Designing a minibinder against a DUF4251 domain-containing protein from a Saprospiraceae bacterium

Target sequence: MRGIRYLSALWIVLVLTGCSQTSSSGDTGDVPVDLPALLNTIYRGNKSRTVTKTLHYSGQSPETQTIDSADFHQDLKFLESFALNDRSFADQFQQTGTHPARYQAKSKKPYVRSVTIWPGGTEIPDSVHITYAMHQITGTRHMELILKPAGSFRLRVREDNRIQKNLDFEVKEVWTP

Starting binder sequence: DEQRLPYGYNHLLSFALGGKSAAERLWERIVGIRELIKESDDEDIREQLRRELRDVRRNYREAVAEEQ

The predicted pose of the binder on its target:
């Protein structure tokens, strides 16, 4: 139950000793939010809670169920698809606002298109909104994440493709009503 | 290495697909991409399709493993 924490602390020490950016969320690079770290914090703080998951597939009635902590963890892991790359963020994104903090991709290359962050009274933001677009020969995937660390996320996915039935659905998960 | 799938998307999809498993949907996509590769005479397009095929195959293997 030790040793791994020392490696994580090493990365934190590099941030503290290197005088790198004073960005929120306690990340170690130039990204405005360290999404994997934030998602892990959410999971660890809420894994004992009842989590409700609502799925709304386009053209159908919404379906709601409770999910266990393993399913909650797996769904949060998917949201790492929105993670920002600290090696390239400054080159690929331009800040376009401050209250809330807003960043736009400079080109079509990164899949993440925009990031908007509402800071909280702590290191954890009140809300993070991320938009995502991936273009492939067989189709496109558009996603939108609205993450409120204190209690919920909402994910919209729309996928158009040449091979299969299109997808258009929304997932909302709530751990603090 | 896959206690958490980076593709919780497959889990989300199985709920949404109305009886078609995530593995079945991914298999259909594999077949369709292979056909597009065979029919393409543009190497840049084939290369993009091969990259996509690798990702879809990985997702398929993960979806099959989850059903076990």
């Amino acid at each position: 139950m030790r040793g791994i924490r020392y490696l994580s602390a090493l990365w934190i020490v590099l941030v503290l000793t290197g005088c790198s950016q004073t960005s929120s969320s306690g990340d170690t690079g130039d990204v405005p939010v360290d999404l994997p770290a934030l998602l892990n914090t959410i999971y660890r703080g809420n894994k004992s809670r009842t989590v409700t998951k609502t799925l709304h597939y386009s053209g159908q009635s919404p379906e709601t169920q409770t999910i266990d902590s393993a399913d909650f963890h797996q769904d949060l892991k998917f949201l790492e698809s929105f993670a920002l790359n600290d090696r390239s963020f400054a080159d690929q994104f331009q800040q376009t606002g401050t209250h809330p903090a807003r960043y736009q991709a400079k080109s079509k290359k990164p899949y993440v298109r925009s990031v908007t962050i509402w800071p909280g009274g702590t290191e954890i933001p009140d809300s993070v909104h991320i938009t995502y677009a991936m273009h492939q020969i067989t189709g496109t995937r558009h996603m939108e994440l609205i993450l409120k660390p204190a209690g919920s996320f909402r994910l919209r996915v729309r996928e158009d493709n040449r091979i299969q039935k299109n997808l258009d659905f929304e997932v909302k998960e709530v751990w603090t009503p | 290495d896959e206690q958490r799938l980076p593709y919780g998307y497959n889990h989300l999809l199985s709920f949404a697909l109305g009886g078609k498993s995530a593995a079945e949907r991914l298999w259909e996509r594999i077949v369709g991409i292979r056909e597009l590769i065979k029919e393409s005479d543009d190497e840049d397009i084939r290369e993009q399709l091969r990259r996509e095929l690798r990702d879809v195959r990985r997702n398929y293997r993960e979806a099959v493993a989850e059903e076990q």

All structures and effects described here come from comparing computed models, not from measurements.

1. The first design edits the binder with Y7V, L12F and R25F. Y7 grazes target F78, L12 rests against target D75, F78 and V171, and R25 engages target Q164, K165 and L167. Relative to the starting baseline, the edits strengthen the predicted association and are kept. V7 remains peripheral and F25 retains only Q164, while F12 extends to target L155 and F169. Fuller coverage of this hydrophobic patch is a plausible cause, though no edit is tested alone.

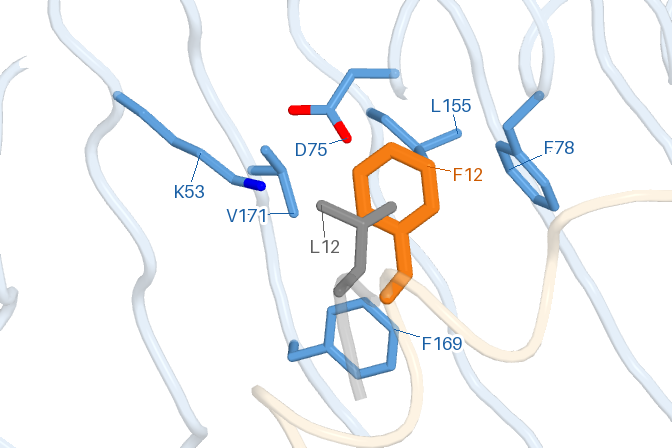
L12F among target D75, F78, L155, F169 and V171, with the old side chain gray, the new one orange and target residues blue. In every panel, a dashed line is a polar contact in that particular model; the discussion ignores those that don't recur across predictions.

2. L5A and I33T replace side chains that touch target M134 and I163, respectively. When they are introduced, the modelled complex is tighter, and this becomes the baseline. A5 only brushes target R141, and T33 lies against target T138. Binder E28 gains a hydrogen bond to target Q164, and binder L13 reaches target L167, so the benefit may be indirect.

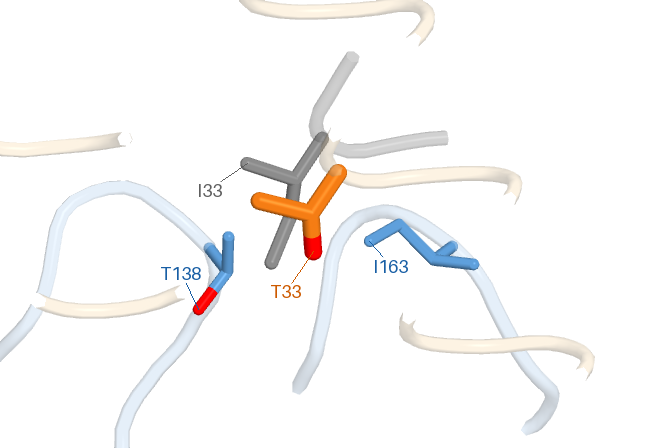
I33T beside target T138 and I163.

3. G8L and L17V alter helix 1 positions that skim target F78 and L167, respectively. The predicted affinity roughly equals that of the baseline, which stays. L8 meets target F78, S81, F82 and M143, while V17 remains marginal. The added contact brings no evident net benefit in this pairing.

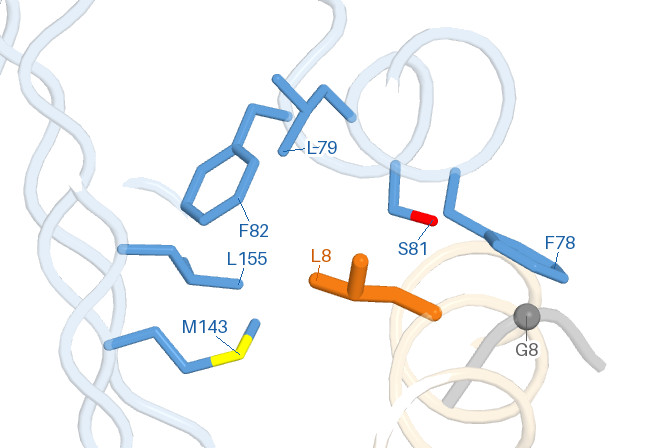
G8L near target F78, S81, F82 and M143, with the old binder laid onto the new pose.

4. F12N and R29L come next. F12 occupies the hydrophobic patch around target F78, while R29 forms a salt bridge with target E159 and a hydrogen bond to target Q164. The edits greatly weaken the predicted association and are dropped. N12 finds no stable partner, L29 leans on target I163 and Q164, and the binder shifts. Losing the nonpolar anchor, the charge pair or both probably explains the result.

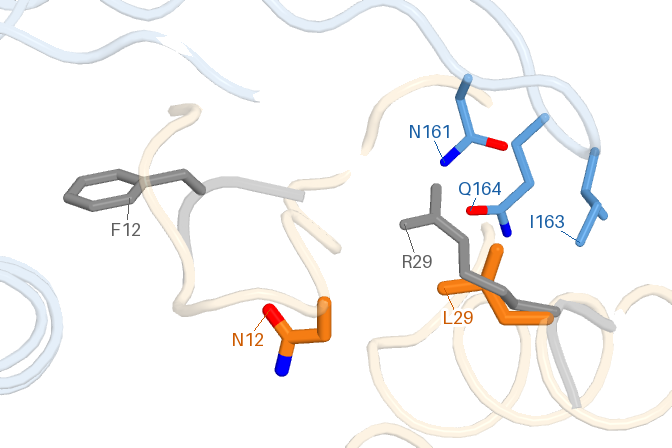
F12N and R29L, with target N161, I163 and Q164 shown and the old binder laid onto the new pose.

5. F25W and L49F enlarge residues that contact target Q164 and I137, respectively. With these edits, the modelled complex is much weaker, so the baseline stands. W25 adds target K165 and L167 to its neighbors, and F49 adds target T138. These extra contacts do not explain the loss.

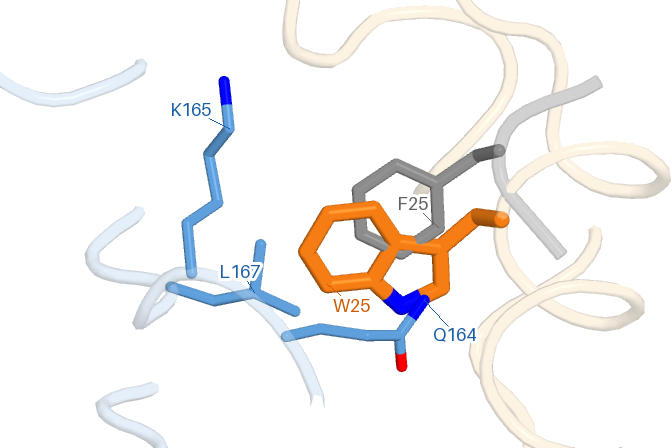
F25W beside target Q164, K165 and L167.

6. F25D and E52R both change charge. F25 lies against target Q164, while E52 touches target Q136 and I137 and hydrogen-bonds to the I137–T138 backbone and the T138 side chain. The predicted affinity falls far below the baseline's, and the edits are discarded. D25 hydrogen-bonds to Q164, and R52 holds only Q136. Unlike glutamate, arginine cannot accept hydrogen bonds through its side chain, which may make it a poor partner for this loop.

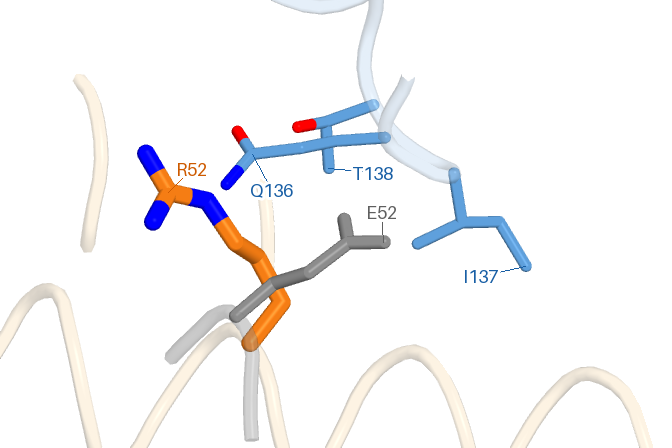
E52R beside target Q136, I137 and T138.

7. Q3H and E52A replace a glutamine that hydrogen-bonds to target A83 and Y111, and the glutamate bound to the target's I137–T138 loop. Relative to the baseline, they sharply weaken the predicted association and are not kept. H3 still engages Y111 but loses A83, and A52 scarcely reaches the target. The missing carboxylate is again a likely cause, although Q3H may contribute.

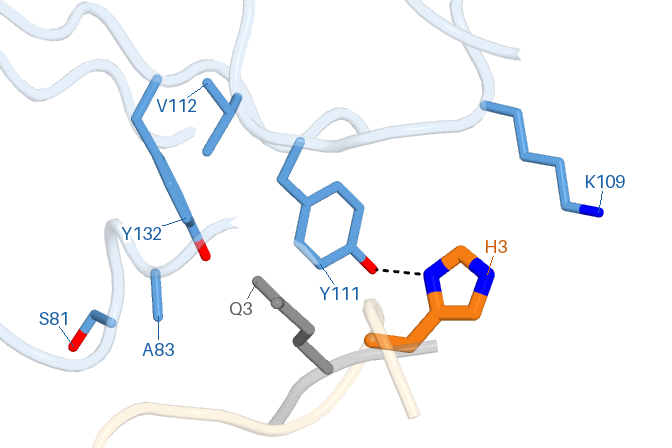
Q3H near target A83, K109 and Y111.

8. F25Y and E52N revisit the residues facing target Q164 and the target's I137–T138 loop. When they are introduced, the modelled complex is weaker, and the baseline is retained. Y25 adds a hydrogen bond to Q164, while N52 bonds only to target Q136. Asparagine is polar but shorter than glutamate and uncharged, so it may be unable to maintain the loop contacts.

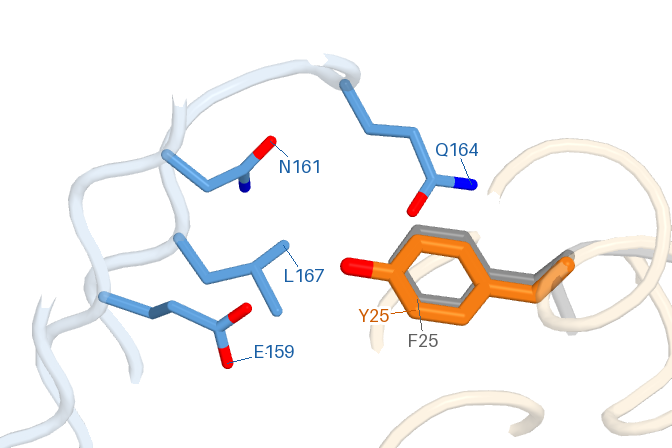
F25Y near target N161, Q164 and L167.

9. P6V and L49F change a proline resting on target F78 and S81 and a leucine resting on target I137. The predicted affinity trails that of the baseline by a wide margin, and both edits are set aside. V6 loses touch with the target, F49 again reaches target T138, and the binder repositions. Proline's rigid ring may help seat the start of helix 1, but its effect cannot be separated from that of L49F.

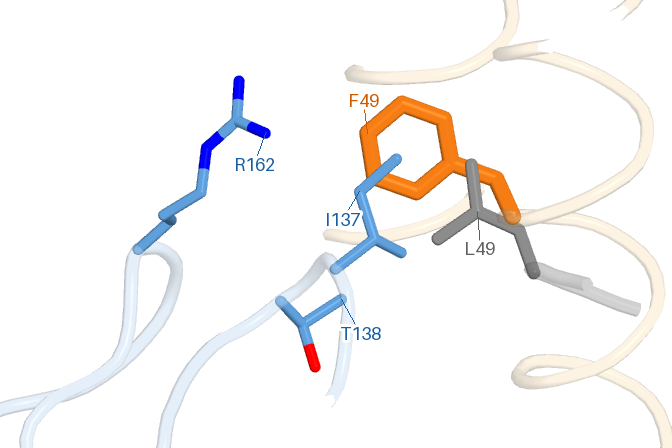
L49F near target I137, T138 and R162.

10. This design combines F15M, R29E and L36W. F15 contacts target K53 and L55, R29 pairs with target E159, and L36 touches target R162 and I163. The edits weaken the predicted association, leaving the baseline in place. M15 keeps only K53, W36 spreads onto target I137 and T138, and the pose changes. E29 puts a negative charge near E159, so repulsion probably replaces the salt bridge.

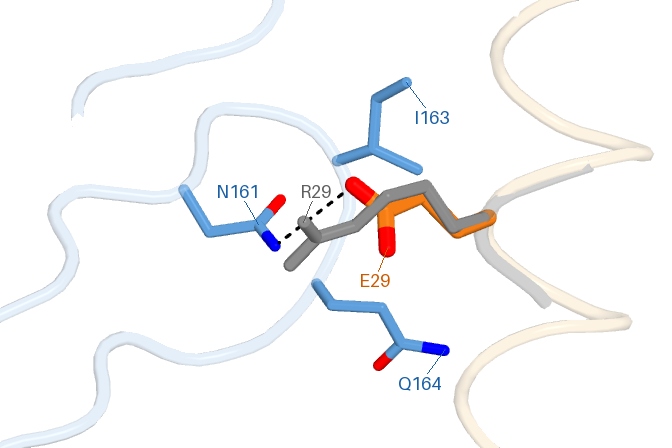
R29E near target N161, I163 and Q164, with the old binder laid onto the new pose.

11. N10H, F15R and E66D follow. Of the old residues, only F15 has consistent partners, target K53 and L55. With these edits, the modelled complex is much tighter, and it becomes the baseline. R15 forms a salt bridge with target D75 and a hydrogen bond to the backbone of target Q74, despite the nearby positive charge of K53. H10 just grazes target R141, and D66 stays clear. R15's polar contacts are the likeliest explanation, though binder Y9 also gains contact with target M143 and V157.

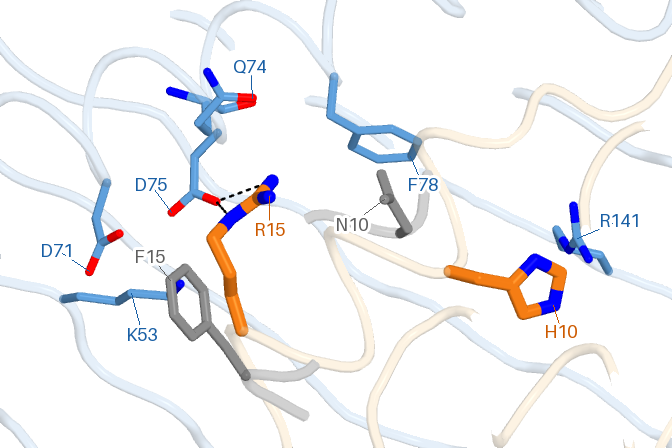
F15R and N10H near target K53, Q74, D75 and R141, with the old binder laid onto the new pose.

12. The next edits are L17V, F25Y and N59D. L17 now nestles against target L55, Y57 and F169, F25 bonds through its backbone to target Q164, and N59 has no regular partner. The predicted affinity trails that of the baseline, so none is adopted. Y25 lies against Q164 and target L167, but V17 only skims Y57, and binder L13 loses target L167 and F169. Shortening residue 17 may matter more here than in design 3, where leucine made little contact.

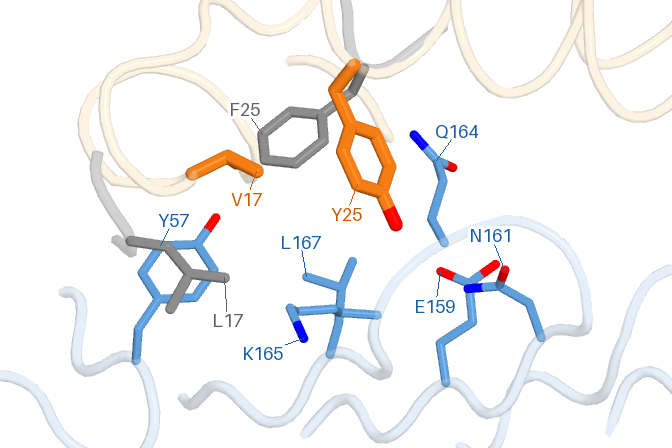
L17V and F25Y near target Y57, Q164 and L167, with the old binder laid onto the new pose.

13. G8L returns, this time with R57E. G8 lightly touches target F78, and binder R57 has no lasting target contact. Relative to the baseline, the edits strengthen the predicted association and are carried forward. L8 settles against F78, E57 stays out of contact, and binder Y9 gains a hydrogen bond to target R141. Leucine may add nonpolar contact and stabilize the helix, but given the neutral result of design 3, the new context or R57E may also matter.

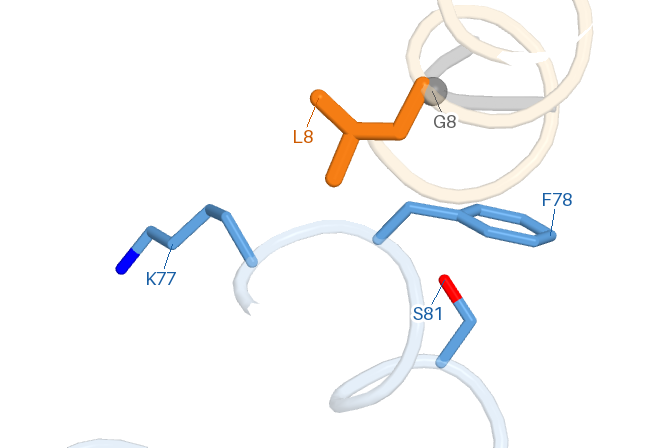
G8L beside target K77, F78 and S81.

14. Y9L, F12I and L17V shrink side chains along helix 1. Y9 contacts target F78, M143 and V157 and hydrogen-bonds to target R141 and E159. F12 covers target D75, F78, L155 and V171, and L17 meets target L55, Y57 and F169. When the edits are introduced, the modelled complex is far weaker, and the baseline holds. L9 keeps only F78, I12 touches F78 and F169, and V17 nearly loses contact. The binder moves and its R15 parts from D75, suggesting that the larger side chains together hold the helix in position.

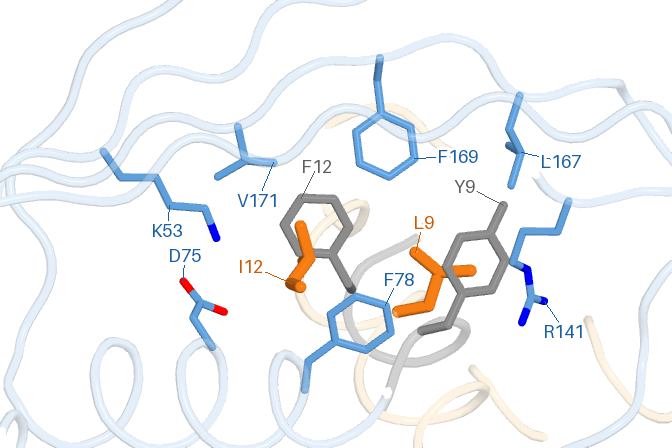
Y9L and F12I near target F78, R141, F169 and V171, with the old binder laid onto the new pose.

15. L13P, L17A and E52L replace the leucines flanking target F169 and the glutamate bonded to target I137 and T138. The predicted affinity is far below the baseline's, and the design is abandoned. In a shifted pose, P13 touches target L55, A17 has no steady partner, and L52 contacts only target Q136. Proline probably distorts helix 1, while the other edits remove nonpolar contact and hydrogen bonds.

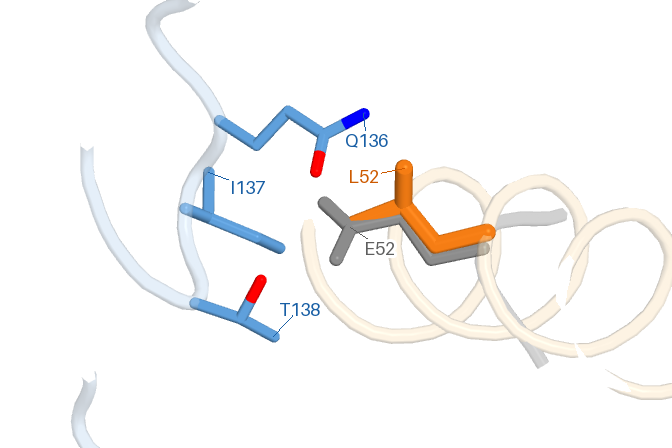
E52L beside target Q136, I137 and T138.

16. Y9W, L17I and L49F alter the tyrosine bonded to target R141 and E159, the leucine against target L55, Y57 and F169, and the leucine on target I137. They leave the predicted association essentially unchanged, and the baseline stays. W9 loses the hydrogen bonds but keeps tyrosine's other contacts and adds target L167. I17 preserves leucine's partners, and F49 adds target T138. Retained nonpolar coverage may explain the tolerance. L49F is evidently not always costly, which cautions against blaming it alone for designs 5 and 9.

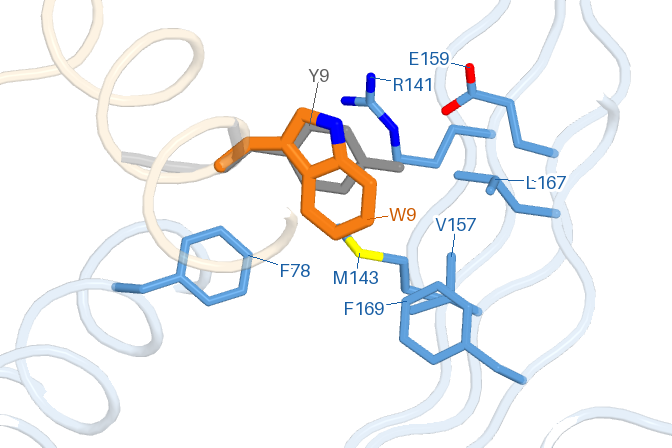
Y9W among target F78, R141, M143, V157 and L167.

17. F12W and R29L change the ring seated among target D75, F78, L155 and V171 and the arginine paired with target E159. With these edits, the modelled complex is much weaker, and they are not retained. W12 keeps those neighbors, reaches target K53 and hydrogen-bonds to D75, but L29 gives up the salt bridge and the binder shifts. As in design 4, losing the arginine is a likely cause, although the larger ring may also displace helix 1.

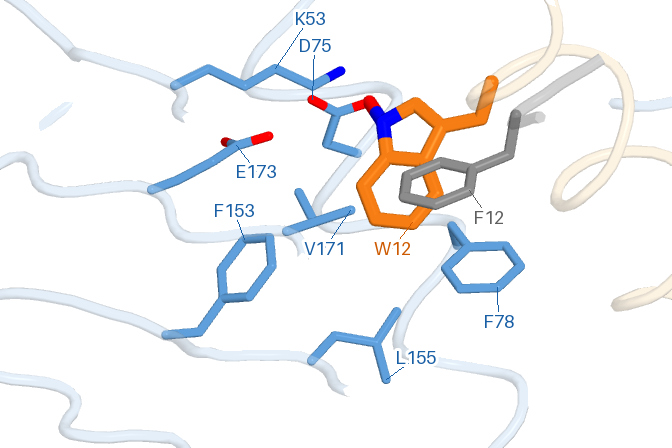
F12W among target K53, D75, F78, L155 and V171.

The best design overall is design 13, which carries the edits of designs 1, 2, 11 and 13. It has a confidently modelled interface and is predicted to bind much more strongly than the starting binder.

Final binder sequence: DEQRAPVLYHHFLSRALGGKSAAEFLWERIVGTRELIKESDDEDIREQLRRELRDVERNYREAVADEQ

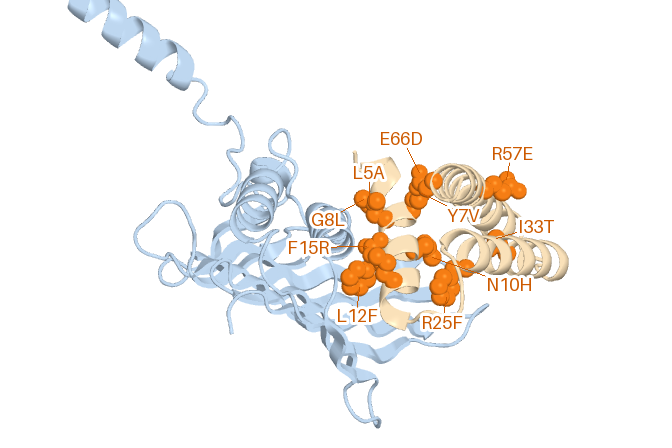
The whole final complex, with the target pale blue, the binder pale orange and side chains that differ from the start as orange spheres.

The predictions favor a binder whose first helix covers the target's hydrophobic surface. They favor phenylalanine at binder position 12, against target F78, L155 and V171, and a large aromatic residue at 9, near target M143 and V157. Leucines at 8 and 13 and leucine or isoleucine at 17 extend this face across target F78, L167, F169, L55 and Y57.

Around that core, the models favor arginine at binder position 15 for target D75, arginine at 29 for target E159, and glutamate at 52 for the target's I137–T138 loop. Every design that replaces R29 or E52 is predicted to bind more weakly, as is every design that replaces F12 or F25 once they are installed, although other edits always accompany these changes.

The predictions argue against shrinking the nonpolar anchors, putting proline in the middle of helix 1, placing an acidic side chain near target E159, or giving up these polar partnerships for extra bulk.